The target was a cohesin domain-containing protein from a marine sediment metagenome. Its binding site ran across strands carrying V27, T64, L66 and A118, with P25 and T62 in nearby loops and acidic residues such as D68, D88, E90, E116 and D120 around them.

Target sequence: MPGFEPQTDIGIVVVPLDAALETTPTVVEVALLGCPVGANMQIELLSVGFRTNTLPVDSAGTGTILVDIEFIDSSGSPDVSNLLANYDVEAATVLIYNSVWRGSQIMEAGDVINAEVASDGTHNTASEGAALIVEYRVLRHS

Starting design, a 63-residue minibinder: MSEEERREAVEELKAILEDFARKPGKRHLSKIAEANLKKYAKKYGFTEEDIEEVREFVERLKQ

The predicted pose of the binder on its target:
């Protein structure tokens, strides 16, 4: 079947977050996907998951690190909207895949999927191995 | 949980939120504050008055 159909246009990318899960008060933006301009294609975001080897440690049990999954529409002045807001990383089960968002978001040329990570800075030990796992599909016209 | 310990926790939370408002800034303050309030209220037994005190403090920080 070569040349007739792609075997699958499904892609998976793992985006490390360790540098974004700060033990100080921070907000960090992390790009997850971008749809190329001039490639005559769209990208469909299918899912975002989170996994980590260890959770950030907050001995008081009151600290907060939140992840938003954002869609940045490239048209006009860029418009930003949330696909998912306020995922608390401490809700994750360590080692395994934790679902953050599932759906279908079509990305046109120039569009971006972003993660925004807000840390209140009260954790005293950083996580290890934290990452978002992004599943997408390439859509080709013709 | 003693009243003194509860009140110390209210003041601690306000200090954390004040630091967050200075850097990285006020844009995300409400979402962080509500998440913190949920955890603090559960751990320290915040009264509704304690919760509202923190919320009013957050509104003042946003100005």
């Amino acid at each position: 079947m070569p040349g007739f159909e792609p075997q699958t246009d499904i892609g998976i990318v793992v985006v490390p977050l360790d540098a974004a899960l700060e033990t100080t008060p921070t907000v960090v933006e992390v790009a997850l996907l971008g749809c190329p301009v001039g490639a005559n294609m769209q990208i469909e975001l299918l899912s975002v998951g989170f996994r980590t080897n260890t959770l950030p440690v907050d001995s008081a049990g009151t600290g907060t690190i939140l992840v938003d999954i954002e869609f940045i529409d490239s048209s006009g002045s860029p418009d930003v909207s949330n696909l998912l807001a306020n995922y608390d990383v401490e809700a994750a089960t360590v080692l395994i895949y934790n679902s953050v968002w599932r759906g279908s978001q079509i990305m046109e040329a120039g569009d971006v999927i972003n993660a925004e990570v807000a840390s209140d800075g009260t954790h005293n030990t950083a996580s290890e191995g934290a990452a978002l796992i992004v599943e997408y599909r390439v859509l080709r016209h013709s | 949980m003693s009243e003194e310990e509860r009140r110390e926790a209210v003041e601690e939370l306000k200090a954390i939120l004040e630091d967050f408002a200075r850097k990285p800034g006020k844009r995300h303050l409400s979402k962080i504050a509500e998440a913190n309030l949920k955890k603090y209220a559960k751990k320290y037994g915040f009264t509704e008055e304690d919760i509202e005190e923190v919320r009013e403090f957050v509104e003042r920080l946003k100005q």

The binder met this site with two helices and their connecting loop. All structures and binding outcomes here were computed, and none was measured. Each candidate was built on the template, meaning the best design up to that point, and compared with it.

With N36->L in the binder's second helix, predicted binding fell sharply. The asparagine had hydrogen-bonded to the target's T64 and D120, which leucine cannot do. The candidate had no reliable pose, so those bonds were only a possible explanation.

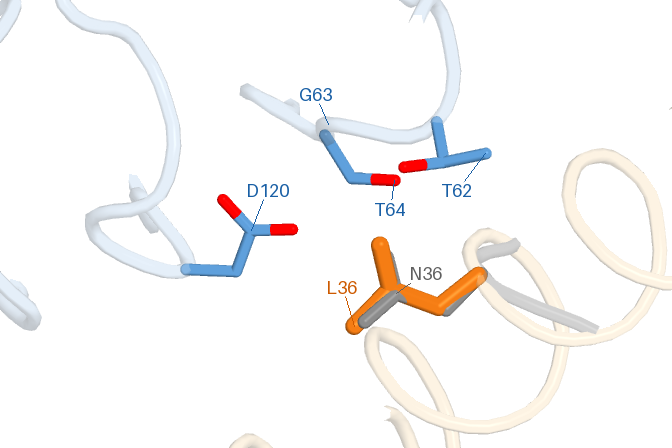
N36->L laid onto the template's pose near target T62, G63, T64 and D120, with the old side chain gray, the new one orange and target residues blue. The close-ups each come from a single predicted structure, whose polar contacts are dashed; the description keeps to bonds found in a majority of the models.

The sequence containing K31->R was predicted to bind more loosely. This second-helix lysine had touched target L66, formed a salt bridge with D68 and hydrogen-bonded to N86. Arginine kept the charge, so its bulkier tip may have been the difficulty, though the pose was too uncertain to tell.

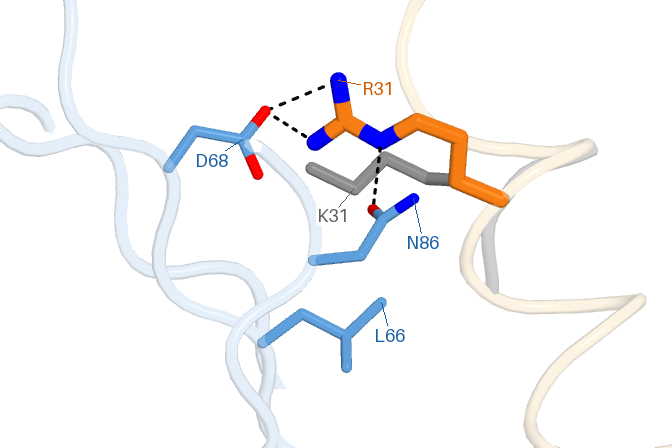
K31->R beside target L66, D68 and N86.

In terms of predicted binding, F20->Y + P24->E was a large step backward. In the first helix, F20 had rested against target P25 and D120, and P24 against P25, T26 and V27. Both replacements added polarity to these contacts, but with no dependable pose and both made together, neither could be singled out.

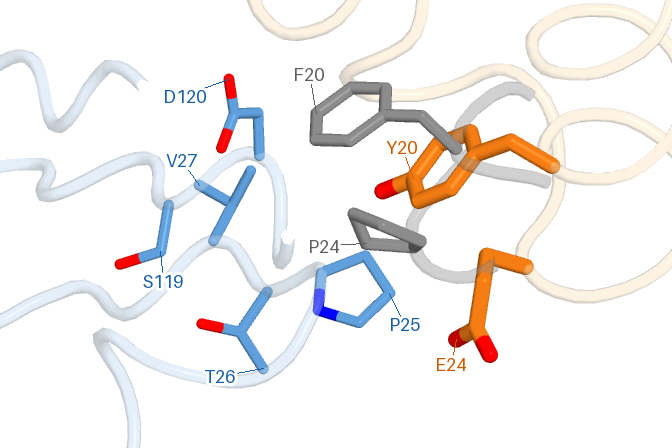
F20->Y + P24->E near target P25, T26, V27, S119 and D120.

Making H28->M in the binder's loop raised predicted binding. Histidine had touched target V27 and E116 and hydrogen-bonded to the latter. Methionine lay against E116 and A118, while binder F20 gained contact with V27 and A118, and K31 lost L66 and N86. A flexible, nonpolar side chain may have let this patch fit more closely. The candidate became the template.

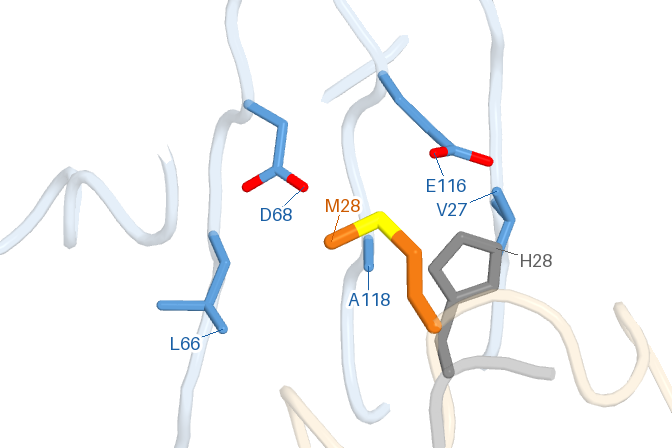
H28->M among target V27, L66, D68, E116 and A118.

The candidate carrying K31->S + N36->S bound more tightly in the prediction. Position 31 exchanged its salt bridge with target D68 for a hydrogen bond to N86, and position 36 kept its bond to T64 but lost D120. Short polar side chains perhaps sat more easily under the second helix, though the gain could not be assigned to either one. Both were carried forward.

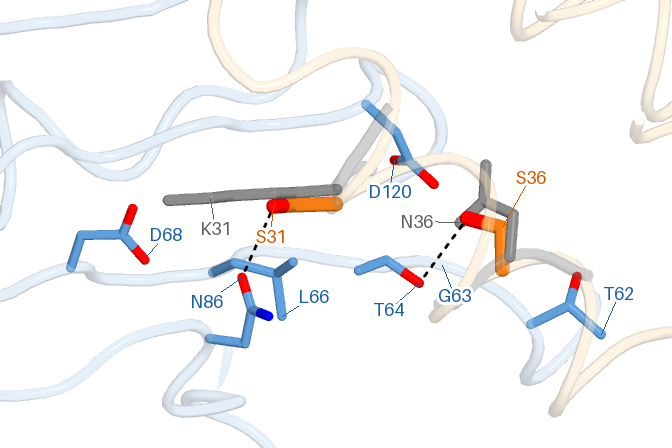
K31->S + N36->S with target T62, G63, T64, L66, D68, N86 and D120.

I16->Y + R27->K was a major setback for predicted binding. The first helix's I16 had touched target T122, and the loop's R27 had formed salt bridges with E29 and E116. Lysine preserved the charge, whereas tyrosine added a bulky ring, but no trustworthy pose emerged to show which mattered.

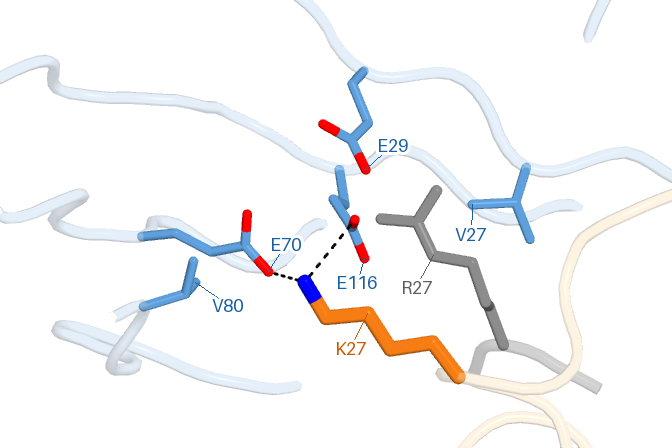
The R27->K replacement near target V27, E29, E70, V80 and E116.

With Y40->W in the second helix, computed binding dropped steeply. Tryptophan still lay against target T62, as tyrosine had, and added a hydrogen bond to its backbone. Other contacts appeared too, but binder P24 lost touch with P25, T26 and V27. The larger ring may have shifted the binder, loosening the opposite end of the interface.

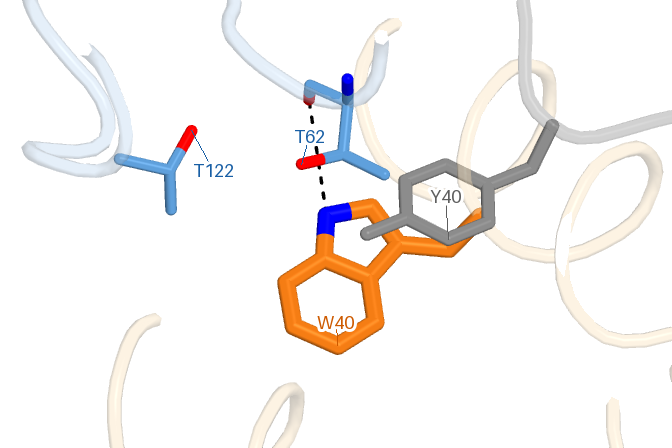
Y40->W beside target T62 and T122.

The sequence containing K39->I was expected to bind far more loosely. This second-helix lysine had touched target T62, hydrogen-bonded to T64 and the G63 backbone, and formed salt bridges with D88 and E90. Isoleucine could supply none of those polar interactions, a plausible cause, although its pose remained unresolved.

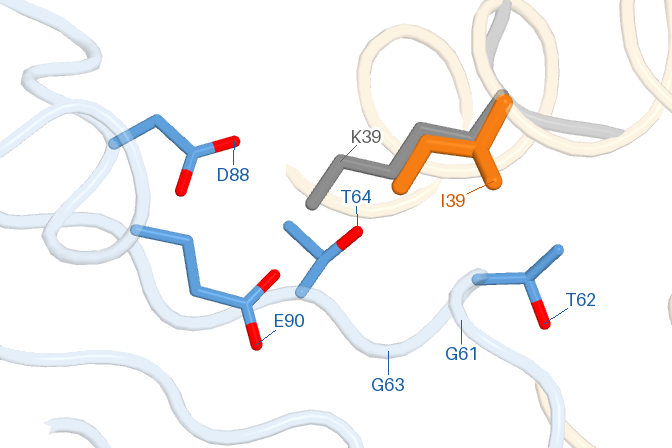
K39->I laid onto the template's pose near target G61, T62, G63, T64, D88 and E90.

For predicted binding, P24->A was an improvement. Proline had touched target P25, T26 and V27, while alanine reached only T26, so the contacts did not explain the gain. Alanine may simply have suited the end of the first helix better. It joined the template.

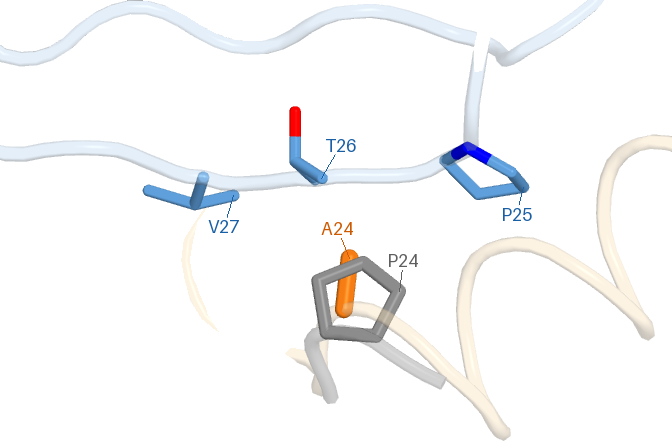
P24->A facing target P25, T26 and V27.

Making F20->Q sent predicted binding down a long way. Phenylalanine now covered target P25, V27, A118, S119 and D120, whereas glutamine only grazed that area. A polar amide was probably a poor substitute for a broad, nonpolar ring lying across the patch.

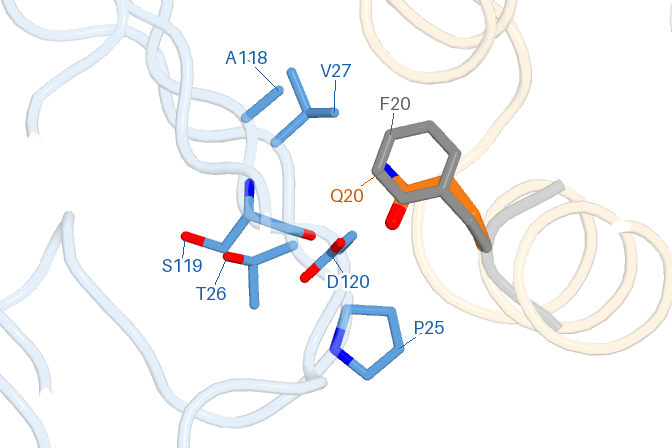
F20->Q over target P25, T26, V27, A118, S119 and D120.

The candidate with F20->M bound about as tightly as the template in the prediction. Methionine held on to target P25, S119 and D120 but not V27 or A118, while binder R27 picked up V27. Set beside glutamine, this suggested that nonpolar bulk mattered more here than an aromatic ring. The template kept F20.

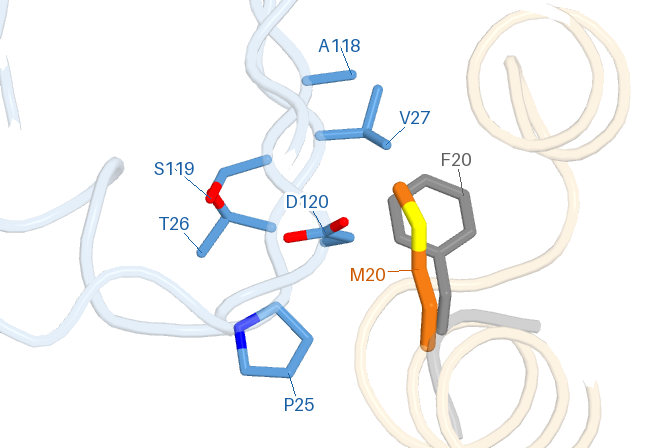
F20->M over target P25, T26, V27, A118, S119 and D120.

S36->L was neither a clear gain nor a clear loss in predicted binding, and serine stayed. Leucine replaced the hydrogen bond to target T64 with packing against G63, T64 and D120. The same residue had fared very badly in the starting design, so a hydrogen bond here was evidently not essential, and the intervening replacements may have changed what fitted.

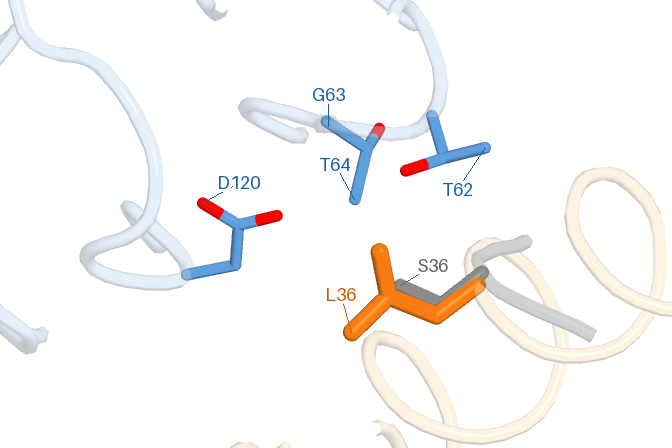
S36->L against target T62, G63, T64 and D120.

With R27->I + A35->L, predicted binding declined greatly. Isoleucine gave up the salt bridges to target E29 and E116 and found no stable partner. In the second helix, leucine reached T64 and D88 as well as the L66 that alanine had touched, while binder K39 lost its bond to T64. Lost charge, crowding or both could have been responsible.

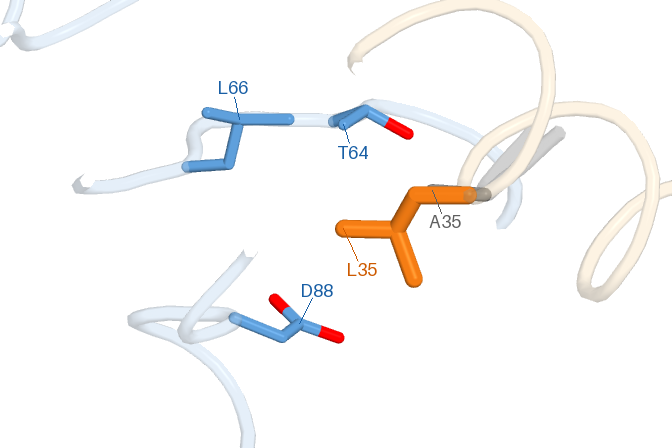
The A35->L replacement near target T64, L66 and D88.

The sequence containing I32->N was modelled as binding much more loosely. This second-helix isoleucine had sat in the middle of the interface, against target T64, L66, A118 and D120. Asparagine touched L66 and hydrogen-bonded to T64 but lost A118 and D120. The new bond apparently could not make up for the missing nonpolar packing.

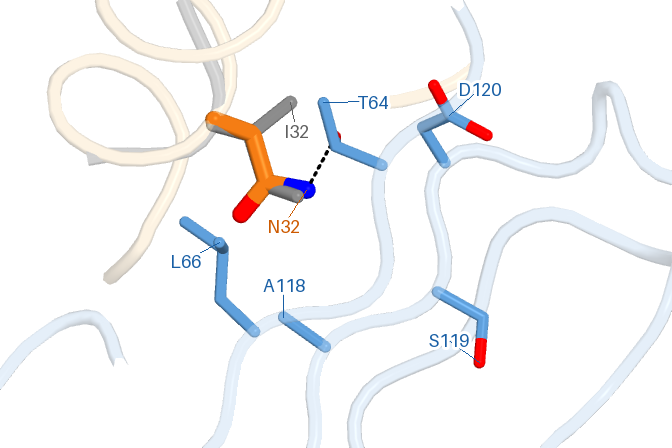
I32->N among target T64, L66, A118, S119 and D120.

In computed binding, I32->A fell far behind the template. Alanine only brushed target T64 and L66, and the binder's M28 and S36 lost their contacts with D68 and T64, respectively. Since alanine is also nonpolar, the position seemed to need enough volume to fill the space as well.

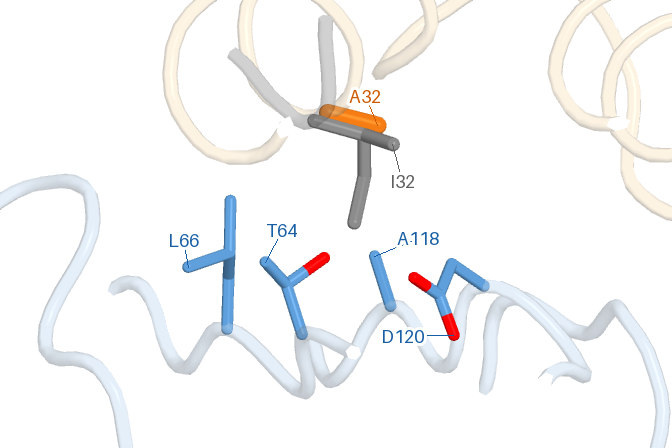
I32->A among target T64, L66, A118 and D120.

Making R27->K + Y40->F left predicted binding about where it was, and the template stood. Lysine kept the salt bridges to target E29 and E116 and added E70, while phenylalanine rested on T62 as tyrosine had. Charge seemed sufficient at 27, and the hydroxyl dispensable at 40. This also cast suspicion on I16->Y in the earlier pair, though it was never tried alone.

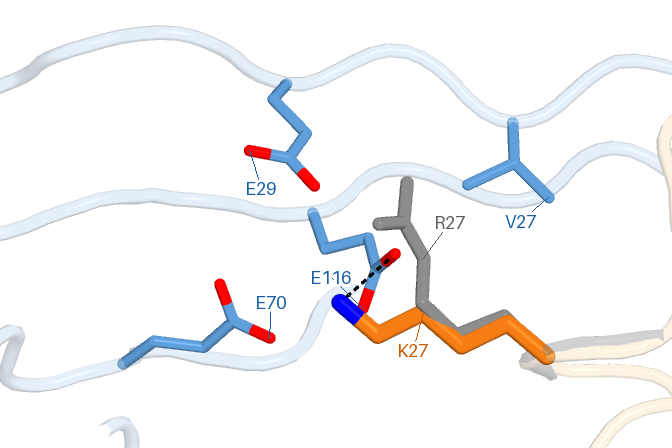
The R27->K replacement near target V27, E29, E70 and E116.

The candidate carrying K39->L was predicted to bind far more weakly. Leucine retained contact with target T62 but lost the hydrogen bonds to G63 and T64 and the salt bridges to D88 and E90. Together with isoleucine, it suggested that lysine's charged tip was what this acidic corner needed.

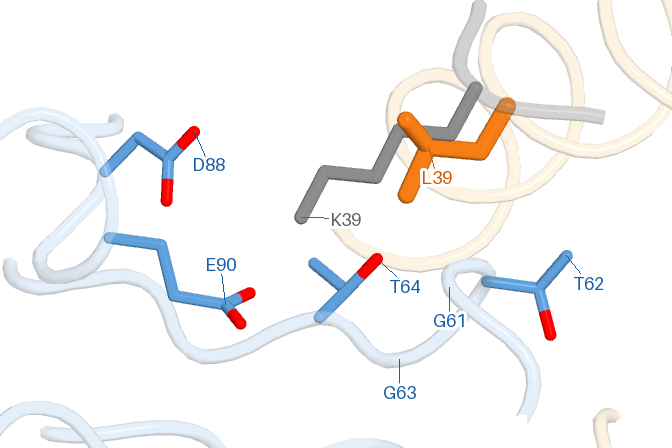
K39->L near target G61, T62, G63, T64, D88 and E90.

The best design overall combined P24->A + H28->M + K31->S + N36->S. Its predicted binding was far better than that of the starting design, and its interface was modelled with confidence.

Final sequence: MSEEERREAVEELKAILEDFARKAGKRMLSSIAEASLKKYAKKYGFTEEDIEEVREFVERLKQ

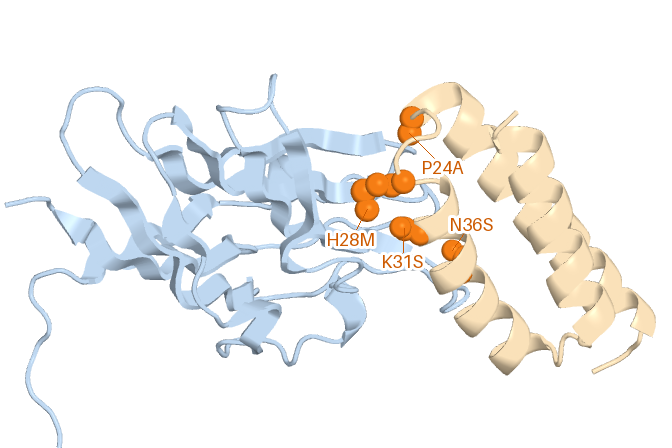
The final complex, with the target pale blue, the binder pale orange and side chains that differ from the start shown as orange spheres.

For this target, the predictions favored a well-filled nonpolar center flanked by positive charges. Binder position 32 did best with isoleucine against target T64, L66 and A118, and position 20 with phenylalanine or methionine over P25. Methionine at 28 extended that packing toward E116. On the flanks, they favored lysine at 39 facing D88 and E90, and arginine or lysine at 27 facing E29 and E116, though the evidence at 27 came only from paired replacements.

Elsewhere, the predictions favored modest side chains: alanine at 24, serines at 31 and 36 as a pair, and a ring no larger than tyrosine at 40. Leucine at 36 was tolerated only in the later template. They argued against polar replacements at 20 and 32, shrinking 32, nonpolar residues at 39, arginine at 31 and tryptophan at 40.